Minibinder mutations against a DnaD domain-containing protein

A glutamate wedged against a lysine and a leucine of the binder marks this site on the target, a DnaD domain-containing protein. The surrounding surface is mostly helical and strongly acidic, with nonpolar patches among the charges.

Target sequence: MQQSAPENLISQASADRLIAAHDGDVALLYIYLQRTGSDLEGAARELCRTMGEIEAAHEKLLRMGLIGTASVPSPAAPAELPRAERQQEIKLPPAEELPEYRAEDIVRRSKEDDAFAAIVAEAQKVLGHVLSSSDLKRLFGIYDYLALPPEVVLELLNYCVSISCSPSGEGRRRLSMNFVEKEAFAWVHMEIFTLEQAEEYIQKSQQRRSDIGKISEALGIRGRALTPSEQRFIRSWLDMGFTLDAIELAYDRTVTNTGALKWGYMNKILQTWHEKKLHTPAEIEANDPRRKPASAVKPAAKQDKPIDLDRLRAALDKM

Starting minibinder, 65 residues: MPPPPMSAARLIRLALVFLRLAARRARRSRSSPGDRRDARRDRRDARRYIDTFEKLLRAARRRLR

Folding the sequences together gives this model.
């Protein structure tokens, strides 16, 4: 049974301990784990740190015995507010937020910068509407503050459009510039600064989406979009290195043992296999065999029942 | 749905946009020779737009392989 963490607060004792540690990575990892659980690889990605840094922070948290939440400090603000300077080199990771721009400054600088005007024109074309003042501020921050080259900004826009237009058509939404901003920060944190790097990332992302789609079909989920929680489960399994075959085996055991798809139960099986370094069906069958006729049970791809949202919430609560 | 990354056709269209911007800046730098700061800025911008054009065109060529 997982310990229920405070939603928006940490205890005074925990806060005092984290402050006394004087280690921002420890505090950030603490907050991340309270929100998401135990995905250290996801922590490295989302906190923009190496796995070595995350592991070191994790060790410190273990030594301290502390878990909790913290407020986001407003005055501990990002590296720098709007830069009117010509320094476009990204030397340090940028803050999580774009600077506040005045609308009249954006309008003036749009007239002075042909490359930005071209980016705005393309953004309006791919989004299908005129950008609001707020949208222009976000796009300018991506261009000026994050300093992504024009060709990379254009590819970013194309990518964001493509992933918001799901082939299933379910849950399709108009692309927001807020989504584009979040993706831009992700690209900067992954050090994507050239078209070649962007292309490589996009191809890997497309493969990941195809793999998620294949897993969704194998779990019997058709004709609807996966929920964010369902996607998070599947992504974590792919990040652990499991193939579709291994995930199907875990699904088969879940249905065999519980009569239905239970995300938490299935996740526990896969986490256990990951801890034992068993990632292929051959490794699993050799080292964690269950009931002899388990392999004779029909493939999980024929499961007709859709994922129950209430069941997913219950599974997450048990984790 | 459009494939990621951008199609060759879209890359070529965008490359042409930047080529036209470069040409405009190059012409402007010649028509105002008396203001050295403005002319230098226009030449720098033209070179930057040519660089962007080349990167977009190279990406388009990769799509056509």
């Amino acid at each position: 049974m997982q310990q229920s963490a405070p939603e928006n607060l940490i205890s005074q004792a925990s806060a005092d301990r984290l402050i006394a540690a004087h280690d921002g990575d420890v505090a950030l990892l603490y907050i991340y784990l309270q929100r998401t659980g135990s995905d250290l690889e996801g922590a490295a990605r989302e906190l923009c740190r190496t796995m070595g840094e995350i592991e070191a922070a994790h060790e410190k948290l273990l030594r301290m015995g502390l878990i909790g939440t913290a407020s986001v400090p407003s005055p501990a603000a990002p590296a720098e507010l709007p830069r009117a300077e010509r320094q476009q080199e990204i030397k340090l990771p940028p803050a999580e937020e774009l600077p506040e721009y005045r609308a009249e400054d954006i309008v003036r600088r749009s007239k002075e910068d042909d490359a930005f005007a071209a980016i705005v024109a393309e953004a309006q074309k791919v989004l299908g509407h005129v950008l609001s003042s707020s949208d222009l501020k976000r796009l300018f921050g991506i261009y000026d503050y994050l300093a992504l080259p024009p060709e990379v900004v254009l590819e970013l826009l194309n990518y964001c459009v493509s992933i918001s237009c799901s082939p299933s058509g379910e849950g399709r939404r108009r692309l927001s510039m807020n989504f584009v901003e979040k993706e831009a920060f992700a690209w900067v944190h992954m050090e994507i600064f050239t078209l070649e790097q962007a292309e490589e990332y996009i191809q890997k992302s497309q493969q990941r989406r195809s793999d998620i789609g294949k897993i969704s079909e194998a779990l019997g989920i058709r004709g609807r979009a996966l929920t964010p929680s369902e996607q998070r489960f599947i992504r974590s399994w792919l990040d652990m290195g499991f193939t579709l075959d291994a995930i199907e085996l875990a699904y088969d055991r879940t249905v065999t043992n519980t009569g239905a798809l239970k995300w938490g139960y299935m996740n526990k099986i896969l986490q256990t296999w990951h801890e034992k370094k068993l990632h292929t069906p051959a490794e699993i069958e050799a080292n964690d065999p269950r009931r002899k006729p388990a392999s004779a049970v029909k493939p999980a791809a024929k499961q007709d029942k859709p994922i129950d949202l209430d069941r997913l919430r219950a599974a997450l609560d048990k984790m | 749905m459009p494939p990621p990354p951008m199609s060759a056709a879209r890359l070529i269209r965008l490359a042409l946009v930047f080529l036209r911007l470069a040409a405009r800046r190059a012409r402007r730098s010649r028509s105002s020779p008396g203001d050295r700061r403005d002319a230098r800025r226009d030449r720098r911008d033209a070179r930057r737009y040519i660089d962007t054009f080349e990167k977009l065109l190279r990406a388009a060529r990769r799509r056509l392989r």

The binder meets the target through an N-terminal loop and two arginine-rich helices. All structures and binding outcomes here are computed, and none is measured. Each round mutates the best binder so far, called the reference.

Round 1. Relative to the reference, Leu21→Asn + Arg58→Gln greatly weakens the predicted association. Leu21, in helix 1, rests against target Asp114, while Arg58, in helix 2, only grazes target Glu196. The variant cannot be placed reliably, so its contacts are unknown. Lost nonpolar packing, lost positive charge or both could be responsible.

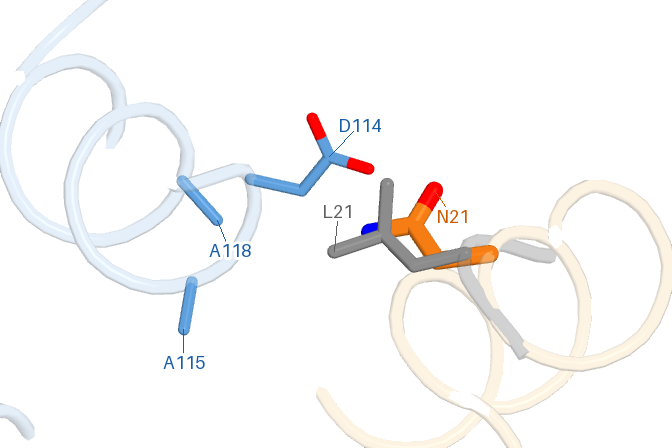
Leu21→Asn overlaid on the reference pose, with the old side chain gray, the new one orange, and target Asp114, Ala115 and Ala118 blue. These views use one predicted model apiece and draw its polar contacts as dashes; the discussion ignores those that don't recur across predictions.

Round 2. Arg63→Asn is a large loss for predicted binding. This helix 2 arginine lies against target Glu199 and forms a salt bridge with it. No dependable binding mode emerges for the variant, plausibly because a short, neutral amide cannot replace that ion pair.

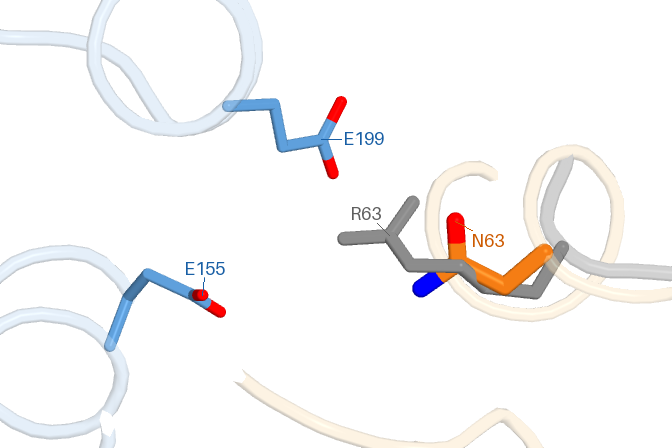
Arg63→Asn overlaid on the reference pose, near target Glu155 and Glu199.

Round 3. Consider Pro4→Tyr + Met6→Lys. Modelled affinity is sharply lowered. In the binder's loop, Pro4 sits on target Ile202 and Gln206. Met6 lies across target Leu154, Glu155 and Asn158, with a backbone hydrogen bond to Glu155. The new contacts are uncertain. A charge may suit the surface around target Leu154 poorly, but that effect cannot be separated from the tyrosine's.

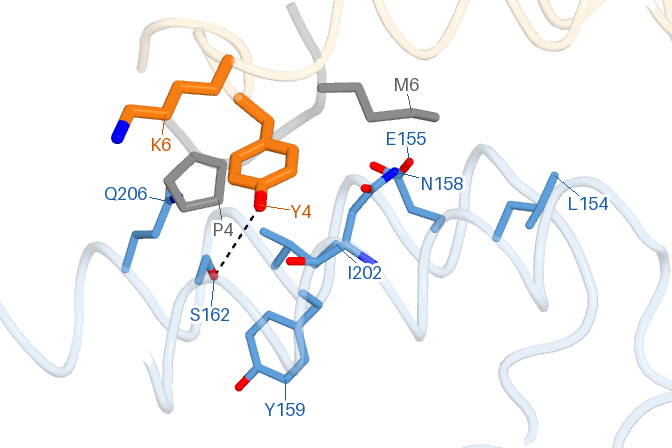
Pro4→Tyr + Met6→Lys, with target Leu154, Glu155, Asn158, Ile202 and Gln206.

Round 4. With Leu21→Tyr applied, binding is expected to be much reduced. Leucine packs against target Asp114, whereas the tyrosine variant finds no trustworthy placement. Together with round 1, this suggests that a medium-sized aliphatic side chain fits better than a small amide or a bulky ring, although asparagine is not tested alone.

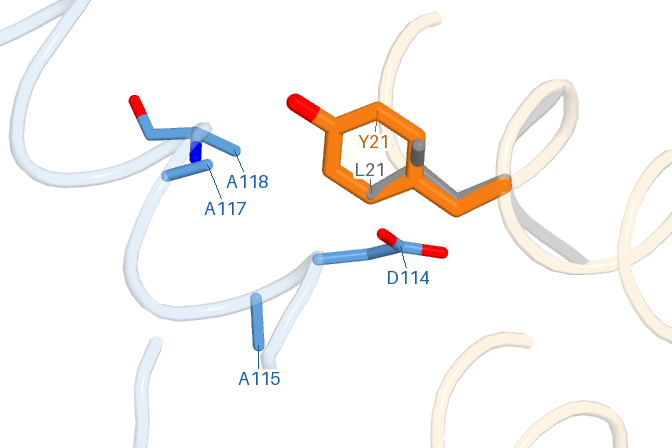
Leu21→Tyr overlaid on the reference pose, beside target Asp114, Ala115, Ala117 and Ala118.

Round 5. Relative to the reference, Arg62→Asn weakens the computed association, though less severely than the same substitution next door. Arg62, in helix 2, leans on target Glu196 and forms salt bridges with it and with target Glu199. The variant's pose is unresolved, but losing this charge pairing is the likely cost.

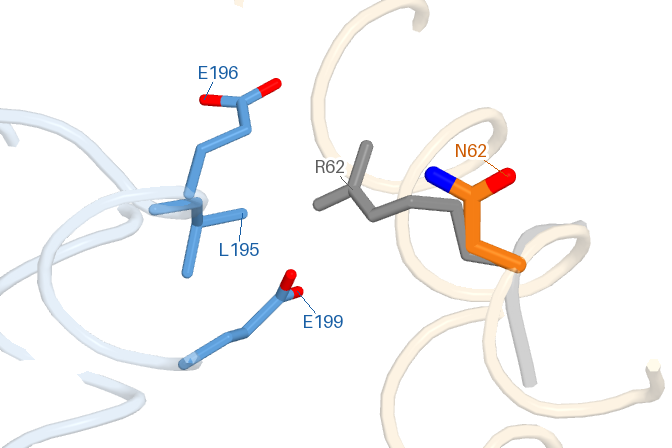
Arg62→Asn overlaid on the reference pose, near target Leu195, Glu196 and Glu199.

Round 6. Arg10→Ser is a heavy loss for modelled binding. Arg10, in helix 1, hydrogen-bonds to target Asn158, and the serine variant yields no reliable complex. Serine has little reach and is a poor helix former, either of which might matter here.

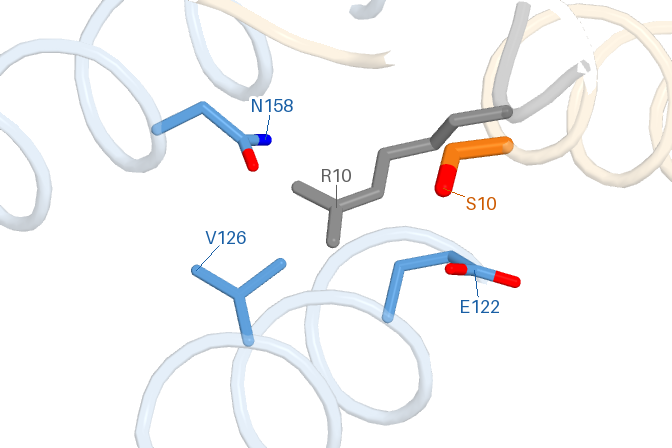
Arg10→Ser, with target Glu122, Val126 and Asn158.

Round 7. Consider Leu56→His. Predicted affinity falls far below that of the reference. Leu56, in helix 2, presses against target Glu151, the glutamate that marks the site. Where histidine would settle is unclear, but its flat, polar ring may fit the glutamate's carbon stem less well than leucine does.

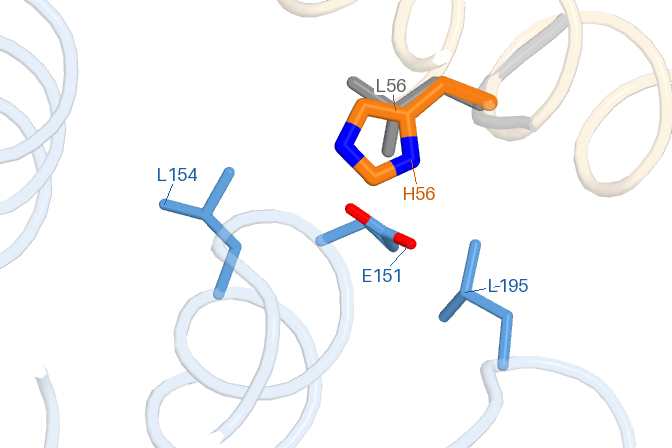
Leu56→His overlaid on the reference pose, beside target Glu151, Leu154 and Leu195.

Round 8. With Leu56→Arg applied, computed binding is greatly reduced. Arginine could in principle pair with target Glu151, yet no well-defined interface replaces the leucine contact. Since both polar substitutions fare badly, the position seems to need compact nonpolar packing more than a complementary charge.

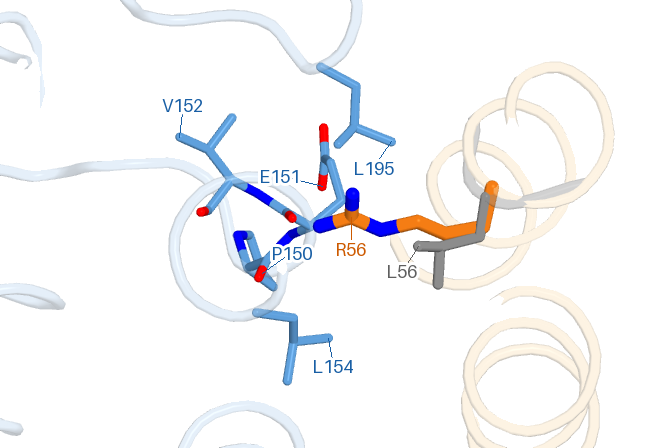
Leu56→Arg overlaid on the reference pose, among target Pro150, Glu151, Leu154 and Leu195.

Round 9. Relative to the reference, Lys55→His greatly strengthens the predicted association. In helix 2, lysine packs against target Glu151 and forms a salt bridge with it. Histidine keeps the packing and makes a hydrogen bond instead. Elsewhere, binder Thr52 now meets target Glu151, and binder Phe18 reaches target Ala118. The shorter side chain may let both helices seat more snugly. This variant becomes the reference.

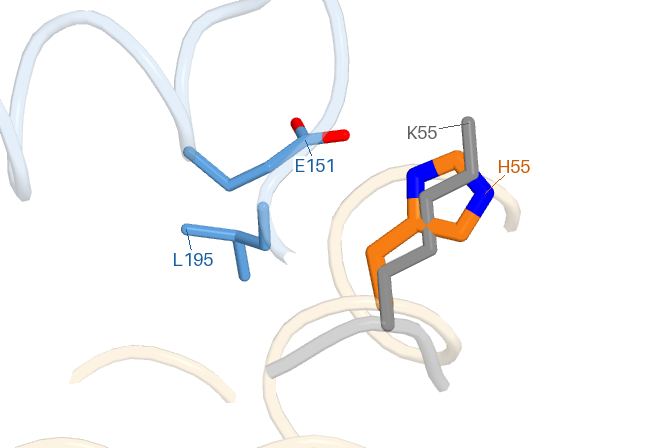
Lys55→His, with target Glu151 and Leu195.

Round 10. Arg13→Asn + Arg24→Lys is a large loss for computed binding. Both sit in helix 1. Arg13 forms a salt bridge with target Glu122 despite the like charge of target Lys125 nearby, and Arg24 just brushes target Asp114. The variant has no clear docking position. Loss of the salt bridge is a reasonable suspect, but neither mutation is isolated.

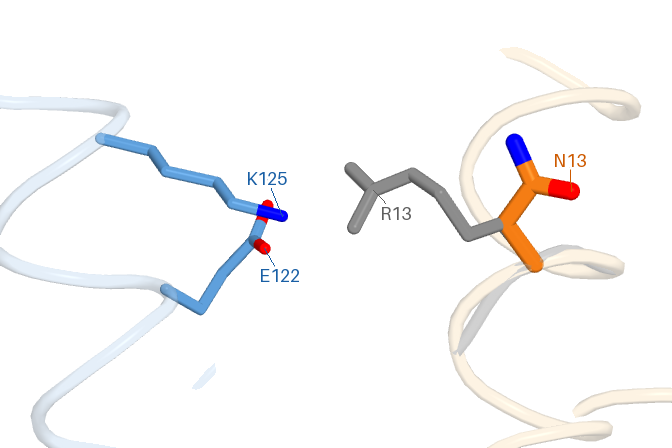
Arg13→Asn overlaid on the reference pose, near target Glu122 and Lys125.

Round 11. Consider Arg48→Gln. Expected affinity is steeply lowered. Arg48, in helix 2, makes only glancing contact with target Asp113 and Tyr143, and the variant's contacts cannot be established. Such light contact does not explain the drop, although weaker long-range attraction to the acidic surface might contribute.

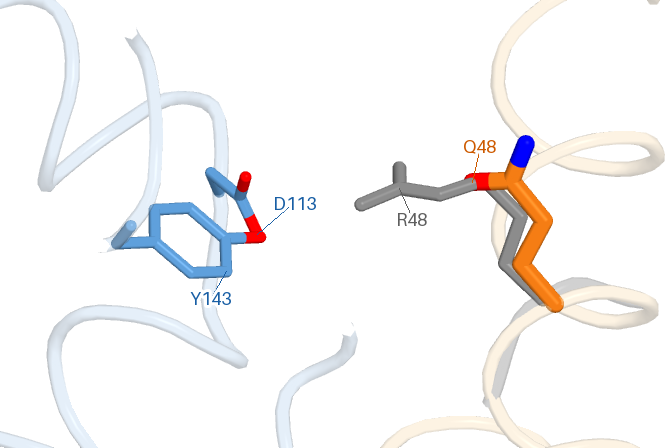
Arg48→Gln overlaid on the reference pose, beside target Asp113 and Tyr143.

Round 12. With Asp45→Ile applied, binding is predicted to be much reduced. Asp45, in helix 2, scarcely reaches target Glu112, and the variant's placement is doubtful. Removing an acid near another acid might seem helpful, and the contacts leave this result unexplained.

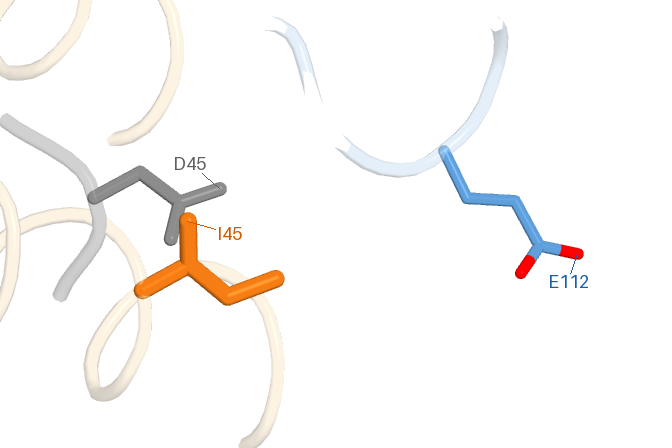
Asp45→Ile, with target Glu112.

Round 13. Relative to the reference, Pro4→Gly + Arg10→Thr strengthens the modelled association. By this stage Pro4 only skims target Asn158 and Gln206, whereas glycine makes a backbone hydrogen bond to Asn158. Arg10 forms a salt bridge with target Glu122 and both packs against and hydrogen-bonds to Asn158; threonine keeps just a faint contact with Glu122. Binder Arg13 gains packing against target Lys125, and binder Tyr49 loses its hydrogen bond to the backbone of target Ala115. A more flexible loop may take over the hold on Asn158, which would fit the loss with serine in round 6, but neither mutation can be credited alone. Both join His55 in the reference.

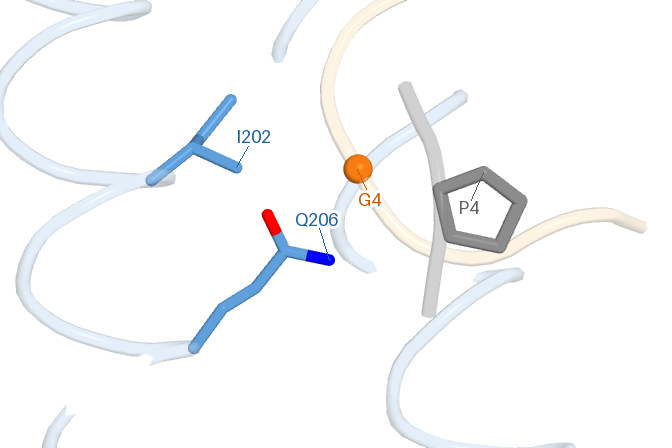
Pro4→Gly, with target Ile202 and Gln206.

Round 14. Ala59→Asp is a major loss for predicted binding. This helix 2 alanine lightly touches target Leu195 and Glu199. No convincing complex is found with aspartate, which would probably put a negative charge between a nonpolar side chain and another acid.

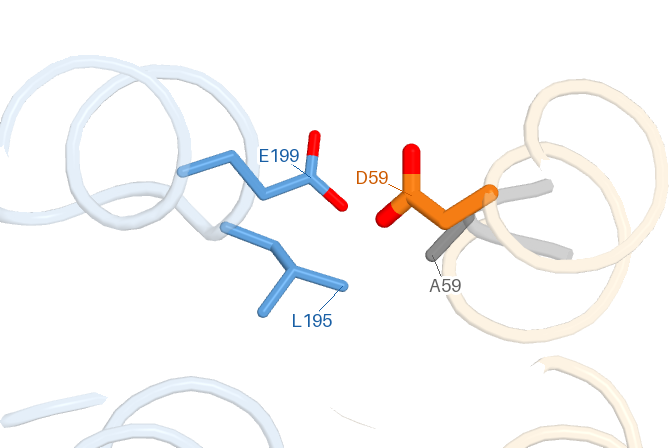
Ala59→Asp overlaid on the reference pose, near target Leu195 and Glu199.

Round 15. Consider Thr52→Tyr. Computed affinity is far lower than that of the reference. Thr52, in helix 2, fits against target Glu151. The variant's arrangement is undetermined, but the much larger ring may crowd this closely packed spot.

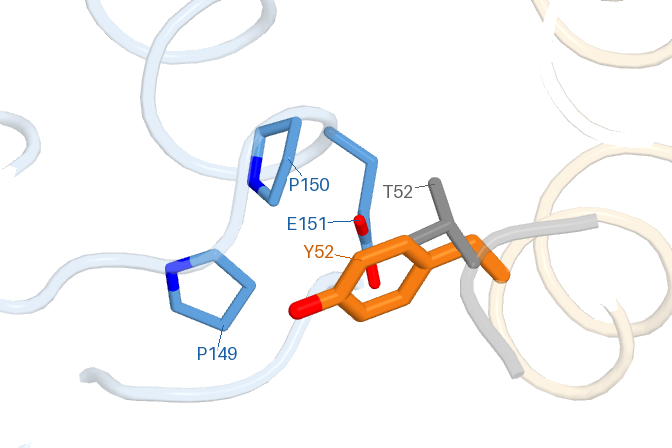
Thr52→Tyr overlaid on the reference pose, beside target Pro149, Pro150 and Glu151.

Round 16. With Pro3→Ile + Arg41→Glu applied, modelled binding is strongly reduced. In the loop, Pro3 hardly meets target Ser162 and Gln206, while isoleucine packs against target Ile163 and Gln206 and adds a backbone hydrogen bond to the latter. Position 41, in helix 2, has no persistent target contact before or after. However, binder Arg13 loses its packing against target Lys125, as does binder Phe18 against target Leu154. The charge reversal may weaken attraction to the target, or the new loop contacts may shift helix 1; the paired mutations leave this open.

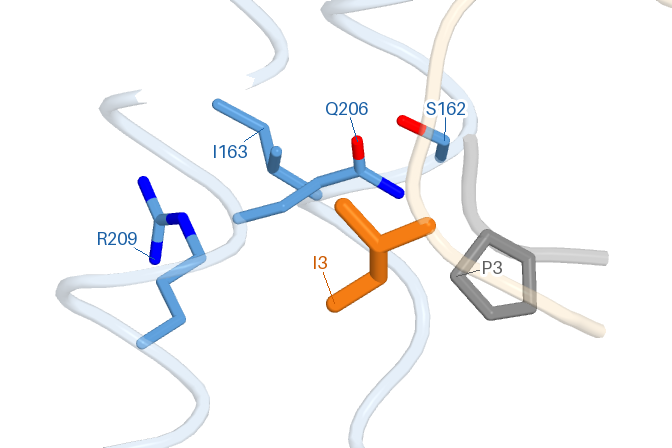
Pro3→Ile, with target Ser162, Ile163, Gln206 and Arg209.

The best design overall is the reference from round 13, carrying Pro4→Gly + Arg10→Thr + Lys55→His. It is predicted to bind far better than the starting design, and its interface is modelled with confidence.

Final sequence: MPPGPMSAATLIRLALVFLRLAARRARRSRSSPGDRRDARRDRRDARRYIDTFEHLLRAARRRLR

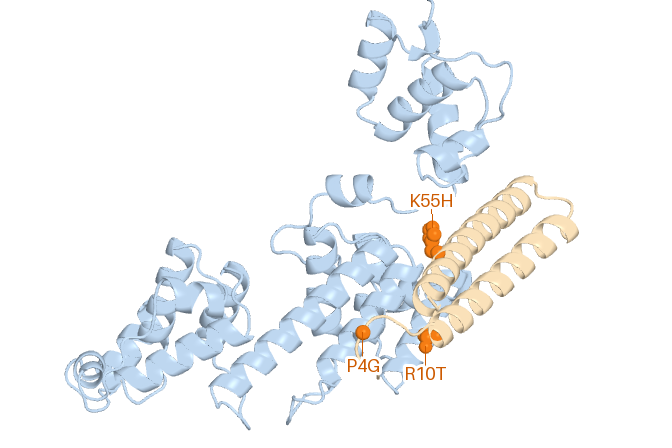
The final complex, with the target pale blue, the binder pale orange and the side chains that differ from the start as orange spheres.

The predictions favor a binder that meets this target's acids with arginines: Arg13 at target Glu122, Arg24 and Arg25 at target Asp114, Arg62 at target Glu196 and Glu199, and Arg63 at target Glu155 and Glu199. At target Glu151 they favor close fit over added charge, with a hydrogen-bonding His55, a small Thr52 and a nonpolar Leu56. Binder Met6, Leu14 and Phe18 supply nonpolar cover for target Leu154, and an aliphatic Leu21 suits target Asp114. Gly4, whose backbone bonds to target Asn158, is favored in combination with Thr10.

The predictions argue against shortening Arg62 or Arg63 to an amide, placing bulky rings at binder positions 21 or 52, putting polar side chains at 56, or adding an acid at 59. They also favor keeping binder Asp45 and Arg48, since even a residue with little visible contact can be costly to replace.